# Shaping a nanobody against a Paramecium protein-disulfide reductase

The starting design is a 112-residue nanobody directed at a protein-disulfide reductase from Paramecium, possibly a single domain of it. Every structure here is computed, and each verdict on binding rests on a calculated assessment of the interface, with nothing measured.

Target: MDNNFFGDTFVNKNGPCKIKLSDMKVIVLYFCASWCPPCVNFTPTLVEFYNDVNLETKQLEIIWVSQEESESQFKKYLEEMPWPAIPHNDKRIQQLVDKYEIKGIPTVTVLRKNGDVAKKNGKQDILKEGEGAYNLWEQLVNSE

Starting nanobody: EVQLVESGGGLVQAGGSLRLSCVASGITIGDNALAWYRQPPGNERDWVATIASRYILYADSVKGRFTVSRDNAKNTLYLQMNSLEPEDTATYYCWDFENKIWGQGTLVTVSS

Predicted complex (target, then binder):
Amino acid sequence: MDNNFFGDTFVNKNGPCKIKLSDMKVIVLYFCASWCPPCVNFTPTLVEFYNDVNLETKQLEIIWVSQEESESQFKKYLEEMPWPAIPHNDKRIQQLVDKYEIKGIPTVTVLRKNGDVAKKNGKQDILKEGEGAYNLWEQLVNSE
Amino acid sequence: EVQLVESGGGLVQAGGSLRLSCVASGITIGDNALAWYRQPPGNERDWVATIASRYILYADSVKGRFTVSRDNAKNTLYLQMNSLEPEDTATYYCWDFENKIWGQGTLVTVSS
Repeated sequence: MDNNFFGDTFVNKNGPCKIKLSDMKVIVLYFCASWCPPCVNFTPTLVEFYNDVNLETKQLEIIWVSQEESESQFKKYLEEMPWPAIPHNDKRIQQLVDKYEIKGIPTVTVLRKNGDVAKKNGKQDILKEGEGAYNLWEQLVNSE
Repeated sequence: EVQLVESGGGLVQAGGSLRLSCVASGITIGDNALAWYRQPPGNERDWVATIASRYILYADSVKGRFTVSRDNAKNTLYLQMNSLEPEDTATYYCWDFENKIWGQGTLVTVSS
């Protein structure tokens, strides 16, 4: 996936950052917000999954597509995330919600390299299979 | 002074309905993410429902029975509770995620 597929402006908990999607085997969009208790309960599990999958080599990237209602909520919740986010109030947030037809949160959308959906919501894969969800997703994104 | 004030609680028989209100003062609730929580007697405060600009979310235990809504002209959050069960007995609170304030609560008692 081209590094600029989602544009070139991103932030992480340390400030503005660049992302490198072309080296990633699996790319995921994470739709969530801190005002959503199911999201707050799930995010620590996703953090552990992300760190475990990337322990030896970075192969999974997650981009947070925030549903926060304010800049202060966004900045506070970003401190709990090891992955990049689209900045608060960026037009790409609504564009991605519409493109991927997001109807609820938390949603873990697994993408093929062309941006098509490989798994609409991978949350249950993680809850059931732990790190094994990554292997499932890698097979899905390499299949037709 | 910034306040959230719940009302509409009371005693109702199982299968009945109640409508709770949460009136905000000192702030404009707008499209802020707002929630209902409940605290059953002797238990922790549990999430019930959230209404935000794009989403309406419900706890599994209340899906299909409760409806959250808001009226920005009246600066008021609502919870319509139908098909009430004894386990819905709790003090119900509203919460504003942006301003980080709780209401004082309204007691709902559902008798069998």

Residues are numbered sequentially along each chain, without an antibody numbering scheme. The nanobody's Ala33, Thr50, Ala52 and Phe97 gather around the target's Trp35. In CDR2, Tyr55 lies against the target's Trp35, Gln67 and Lys103 to Ile105, while Ser53, Arg54 and Leu57 meet the target's Glu69, Val97 and Cys36, respectively. The framework's Trp47 covers the target's Pro37 and Pro38. In CDR3, Glu98 hydrogen-bonds to the target's Ser70 and Gln73, and Lys100 sits near the target's like-charged Lys76. All mutations below are in the nanobody.

## Trial 1: Asp31Tyr and Leu57Val

What do Asp31Tyr in CDR1 and Leu57Val in CDR2 do to the starting design?

The variant ranks higher and becomes the running best. Tyr31 only grazes the target's Glu69, as aspartate did, and the shorter Val57 still rests on the target's Cys36. Elsewhere, Thr50 gains a hydrogen bond to the target's Trp35 backbone, Ala52 meets the target's Glu69, and Glu98 bonds to the target's Ser72. The nanobody may be settling more snugly, though neither mutation can take sole credit.

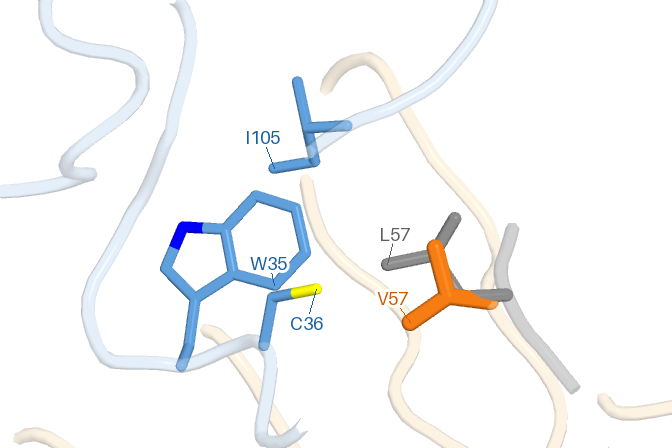
Leu57Val near the target's Trp35, Cys36 and Ile105, with the old side chain gray, the new one orange and target residues blue. The close-ups each come from a single predicted structure, whose polar contacts are dashed; a bond that most other predictions lack is treated as absent in the text.

## Trial 2: Tyr55Ile, Glu98Gln and Lys100Trp

How does Tyr55Ile in CDR2 fare alongside Glu98Gln and Lys100Trp in CDR3?

The trio ranks far lower and is dropped. No reliable binding arrangement emerges, so the new contacts are unknown. Branched isoleucine may be unable to cover the target surface that the flat Tyr55 ring spans, but the CDR3 mutations could also contribute.

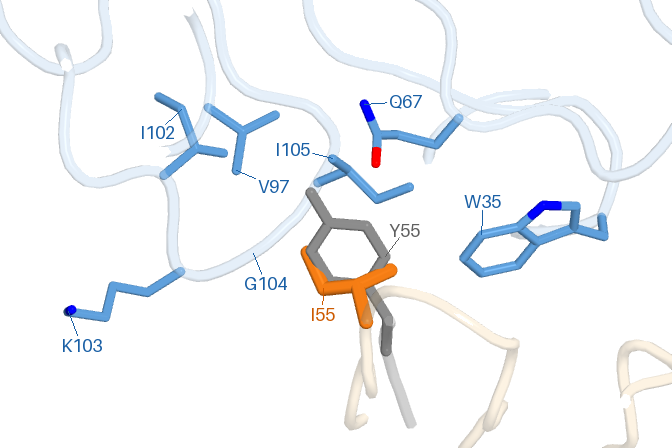
Tyr55Ile beside the target's Trp35, Gln67 and Ile102 to Ile105.

## Trial 3: Tyr55Lys and Val57Phe

What follows from Tyr55Lys and Val57Phe, both in CDR2?

They are predicted to destabilize the complex severely, and the running best stands. The model cannot place this variant with confidence. Lysine puts a flexible, positive chain where a ring lay against the target's Lys103, and phenylalanine may crowd the target's Cys36.

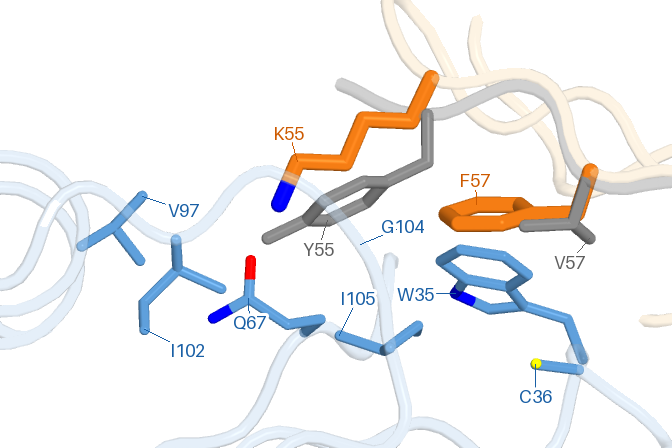
Tyr55Lys and Val57Phe overlaid on the earlier design's pose, near the target's Trp35, Cys36, Gln67 and Ile105.

## Trial 4: Tyr31Arg and Tyr55Ser

Where does the design land with Tyr31Arg in CDR1 and Tyr55Ser in CDR2?

It ranks lower, so neither mutation is kept. Arg31 remains at the fringe of the target's Glu69. Ser55 merely brushes the target's Trp35, giving up the ring's broad packing and its hydrogen bond to the target's Gln67. Glu98 also loses the target's Ser72. The vacated ring site is the likeliest cost.

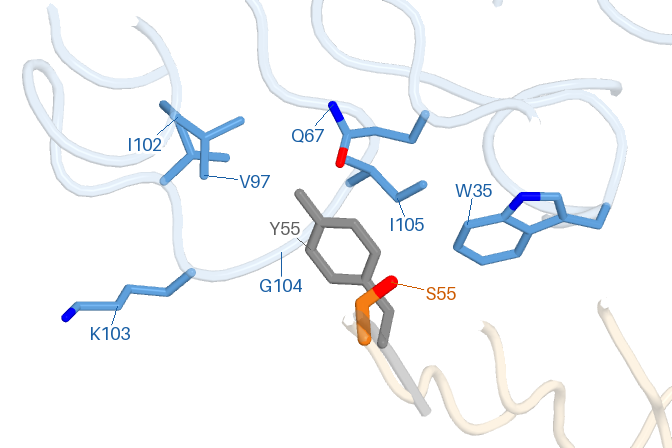
Tyr55Ser with the target's Trp35, Gln67 and Ile102 to Ile105.

## Trial 5: Tyr31Phe, Ser53Asn and Lys100Arg

What is the effect of Tyr31Phe, Ser53Asn and Lys100Arg, one in each CDR?

This combination ranks much lower and is discarded. Its docking is too uncertain to interpret. In the running best, Ser53 bonds to the target's Glu69 through both backbone and side chain. Asparagine can also donate hydrogen bonds, but its extra length may spoil that geometry.

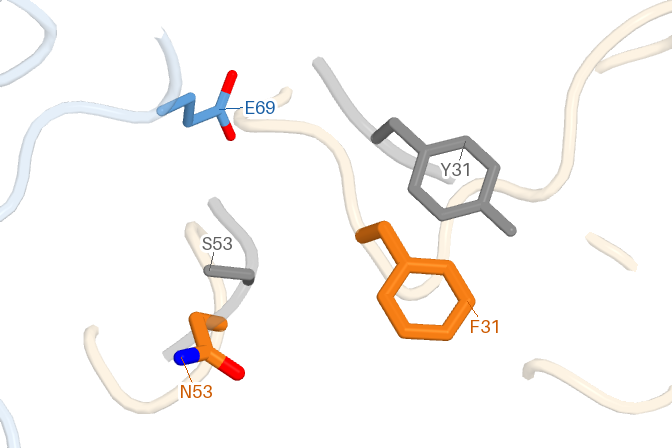
Ser53Asn and Tyr31Phe with the target's Glu69.

## Trial 6: Ser53Arg and Lys100Arg

How does the complex respond to Ser53Arg in CDR2 with Lys100Arg in CDR3?

The pair is predicted to destabilize it, leaving the running best unchanged. Despite their opposite charges, Arg53 scarcely reaches the target's Glu69, and serine's hydrogen bonds disappear. Ala33 picks up a backbone bond to that glutamate, but Ala52 loses touch with it and Glu98 releases the target's Ser72. Arg100 makes no lasting contact. Fit at position 53 appears to matter more than charge.

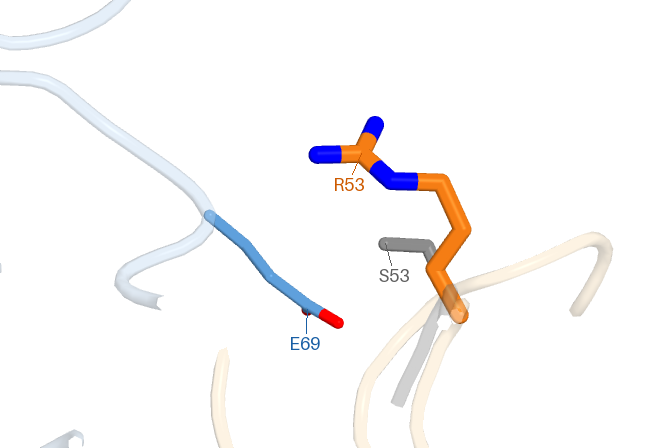
Ser53Arg next to the target's Glu69.

## Trial 7: Thr50Tyr, Val57Ile and Phe97Met

What happens when Thr50Tyr and Val57Ile in CDR2 join Phe97Met in CDR3?

The design falls far below the running best and is set aside. No dependable pose is found. Thr50 both packs against the target's Trp35 and bonds to its backbone, so a large ring may not fit there. The other two mutations, also at positions facing the target's Trp35 or Cys36, may share the blame.

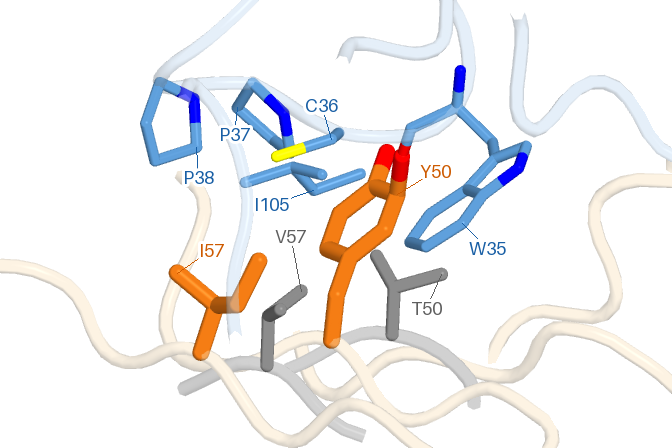
Thr50Tyr and Val57Ile by the target's Trp35 to Pro38 and Ile105.

## Trial 8: Thr50Trp, Glu98His and Lys100Gln

How does Thr50Trp in CDR2 perform with Glu98His and Lys100Gln in CDR3?

It ranks far lower, and nothing carries forward. The nanobody's placement is again uncertain. Tryptophan could crowd the target's Trp35, while histidine may not reproduce Glu98's bonds to the target's Ser70, Ser72 and Gln73. Removing Lys100's positive charge does not rescue the combination.

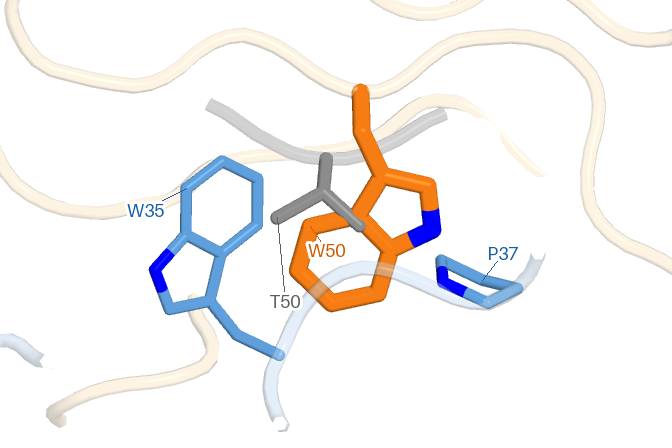
Thr50Trp near the target's Trp35 and Pro37.

## Trial 9: Ala33Asn, Ser53Gly and Val57Tyr

What comes of Ala33Asn in CDR1 together with Ser53Gly and Val57Tyr in CDR2?

Strong destabilization is predicted, so the running best stays. Without a trustworthy pose, the cause is open. Asparagine and tyrosine add bulk against the target's Trp35 and Cys36, and glycine removes the hydroxyl that bonds to the target's Glu69.

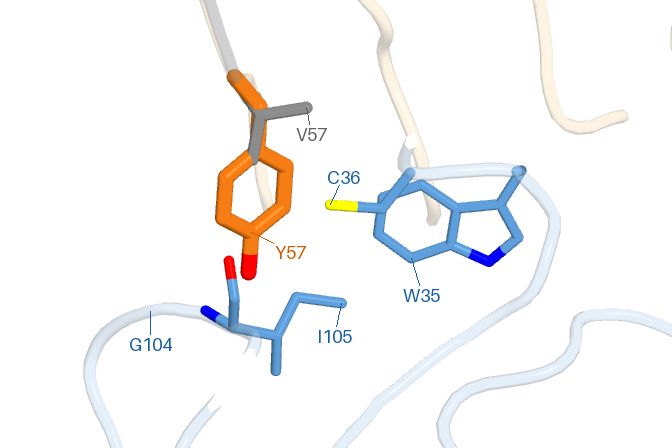
Val57Tyr superimposed on the earlier design's pose, with the target's Trp35, Cys36, Gly104 and Ile105.

## Trial 10: Tyr31Asp, Ala52Ser and Ser53Lys

Where do Tyr31Asp in CDR1 and Ala52Ser and Ser53Lys in CDR2 leave the design?

They leave it ranked much lower and are not adopted. Asp31 stays marginal, and Ser52 keeps the target's Trp35 but loses its Glu69. Lys53 hardly touches that glutamate, forfeiting serine's bonds. As in trial 6, Ala33 gains a backbone bond to the target's Glu69 while Glu98 loses the target's Ser72, suggesting that long side chains at 53 shift the loops unfavorably.

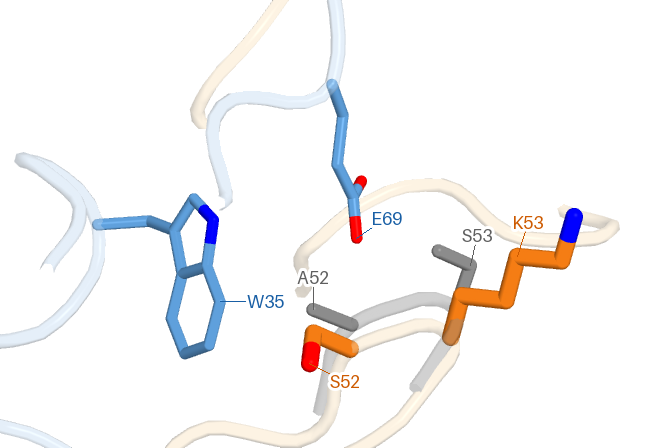
Ala52Ser and Ser53Lys beside the target's Trp35 and Glu69.

## Trial 11: Tyr55Phe, Phe97Thr and Glu98Gln

What results from Tyr55Phe in CDR2 with Phe97Thr and Glu98Gln in CDR3?

The variant ranks far higher and takes over as the running best. Phe55 gives up the target's Trp35 and the hydrogen bond to Gln67, yet still packs on the target's Gln67 and Lys103 to Ile105, now adding Ile102. The ring thus seems more important than its hydroxyl. Thr97 retains the target's Trp35 and gains a backbone bond to its Gln73.

Gln98 makes only light contact with the target's Glu69, Ser70 and Gln73, and Thr50 loses its hydrogen bond. Better packing may outweigh those losses, although no mutation is isolated. Glu98Gln also appears in trial 2, which shows how little a group's result says about one member.

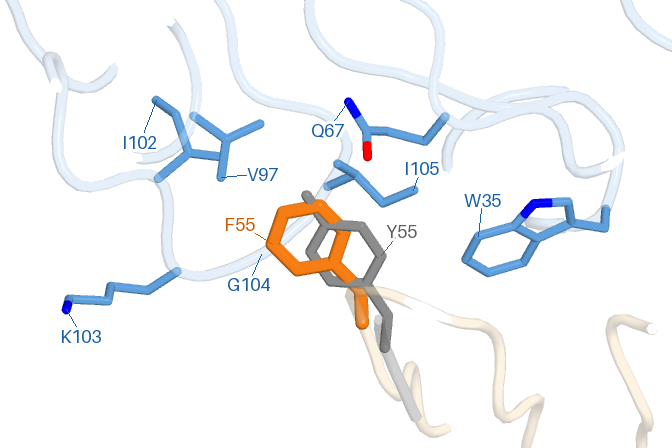
Tyr55Phe with the target's Trp35, Gln67, Val97 and Ile102 to Ile105.

## Trial 12: Ser53Phe, Phe55Val and Thr97Tyr

How do Ser53Phe and Phe55Val in CDR2 combine with Thr97Tyr in CDR3?

Together they are predicted to destabilize the complex greatly and are rejected. The model finds no convincing placement. Phe53 lacks a hydroxyl for the target's Glu69, Val55 is probably too small for the ring site, and Tyr97 returns bulk beside the target's Trp35.

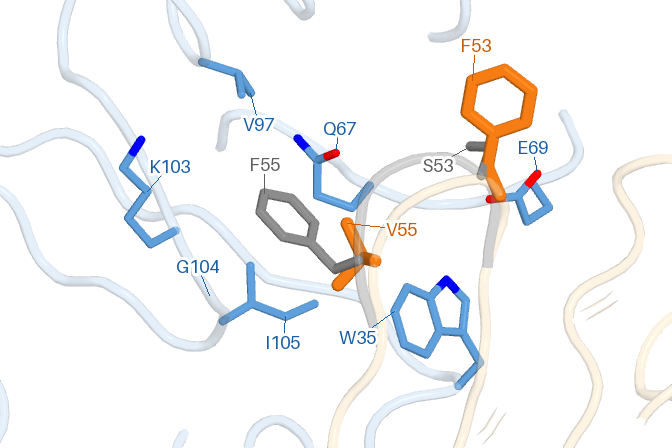
Phe55Val and Ser53Phe laid over the earlier design's pose, near the target's Trp35, Gln67, Glu69 and Ile105.

## Trial 13: Gly30Ser, Tyr31Ser and Leu34Met

What do Gly30Ser, Tyr31Ser and Leu34Met, all in CDR1, bring?

They rank higher, and all three enter the running best. Positions 30 and 34 have no steady hold on the target before or after, and Ser31 skims the target's Glu69 as tyrosine did. The contacts do not explain the gain, though an effect on loop shape is possible.

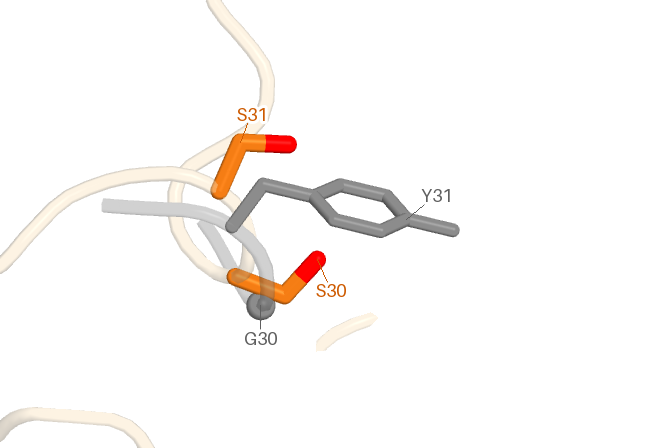
Tyr31Ser and Gly30Ser, with no target residue close enough to be drawn.

## Trial 14: Ser53Lys, Thr97Arg and Gln98Leu

What is the verdict on Ser53Lys in CDR2 with Thr97Arg and Gln98Leu in CDR3?

The set ranks far lower and is not retained. Arg97 forms a salt bridge with the target's Glu69, bonds to its Ser34 and packs on its Trp35. Ala33 also engages the target's Glu69, and Phe55 reaches the target's Val97. However, Lys53 and Ala52 lose the target's Glu69, and position 97 loses its backbone bond to the target's Gln73. Leucine cannot replace the bonds that Gln98, in the running best, makes to the target's Ser70 and Gln73. The new contacts apparently fail to repay these losses.

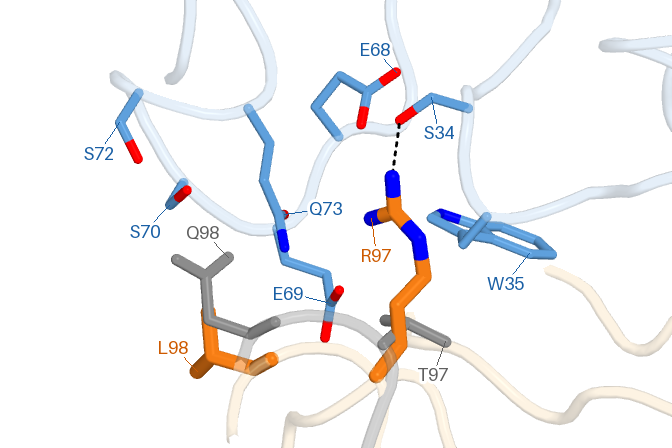
Thr97Arg and Gln98Leu among the target's Ser34, Trp35, Glu69, Ser70 and Gln73.

## Trial 15: Arg54Tyr and Thr97Tyr

How does Arg54Tyr in CDR2 fare when paired with Thr97Tyr in CDR3?

The pair is predicted to destabilize the complex, and the running best holds. Arg54's hydrogen bonds to the target's Gln67 and Gln94 give way to tyrosine packing on Gln94 alone. Tyr97 packs on the target's Trp35, and both it and Thr50 bond to that residue's backbone, but the link to the target's Gln73 is gone. The bonds to these glutamines may be worth more than their replacements.

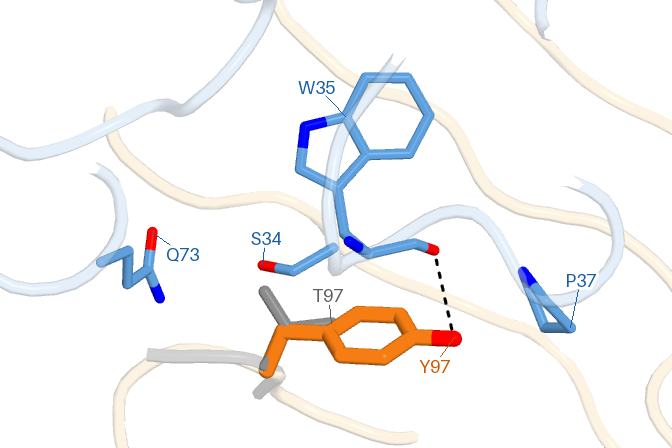
Thr97Tyr by the target's Ser34, Trp35, Pro37 and Gln73.

## What this target wants

The best design overall comes from trial 13. It carries Gly30Ser, Asp31Ser, Leu34Met, Tyr55Phe, Leu57Val, Phe97Thr and Glu98Gln, ranks far higher than the start, and has a confidently predicted interface.

Final nanobody: EVQLVESGGGLVQAGGSLRLSCVASGITISSNAMAWYRQPPGNERDWVATIASRFIVYADSVKGRFTVSRDNAKNTLYLQMNSLEPEDTATYYCWDTQNKIWGQGTLVTVSS

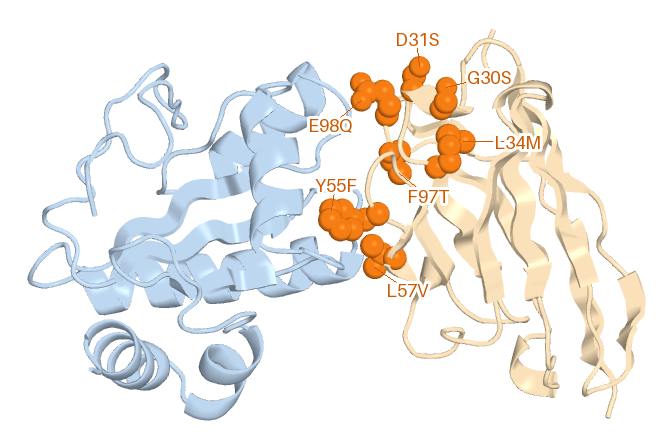
The whole final complex, with the target pale blue, the nanobody pale orange and side chains that differ from the start as orange spheres.

The predictions favor compact nanobody side chains around the target's Trp35 and Cys36: Ala33, Thr50, Ala52, Val57 and Thr97. They favor an aromatic ring at position 55, with phenylalanine lying along the target's Ile102 to Ile105. The nanobody's Trp47 covers the target's Pro37 and Pro38, though it is never varied.

On the polar side, the favored pattern is a small hydroxyl at 53 for the target's Glu69, Arg54 for the target's Gln67 and Gln94, and Gln98 for the target's Ser70 and Gln73.

Since every trial combines mutations, the cautions are inferences. The predictions argue against replacing Ser53, even with a complementary charge, removing the ring at 55, placing large rings at 50 or 57, or giving up the hydrogen bonds to the target's Gln73 for bulkier side chains at 97 and 98.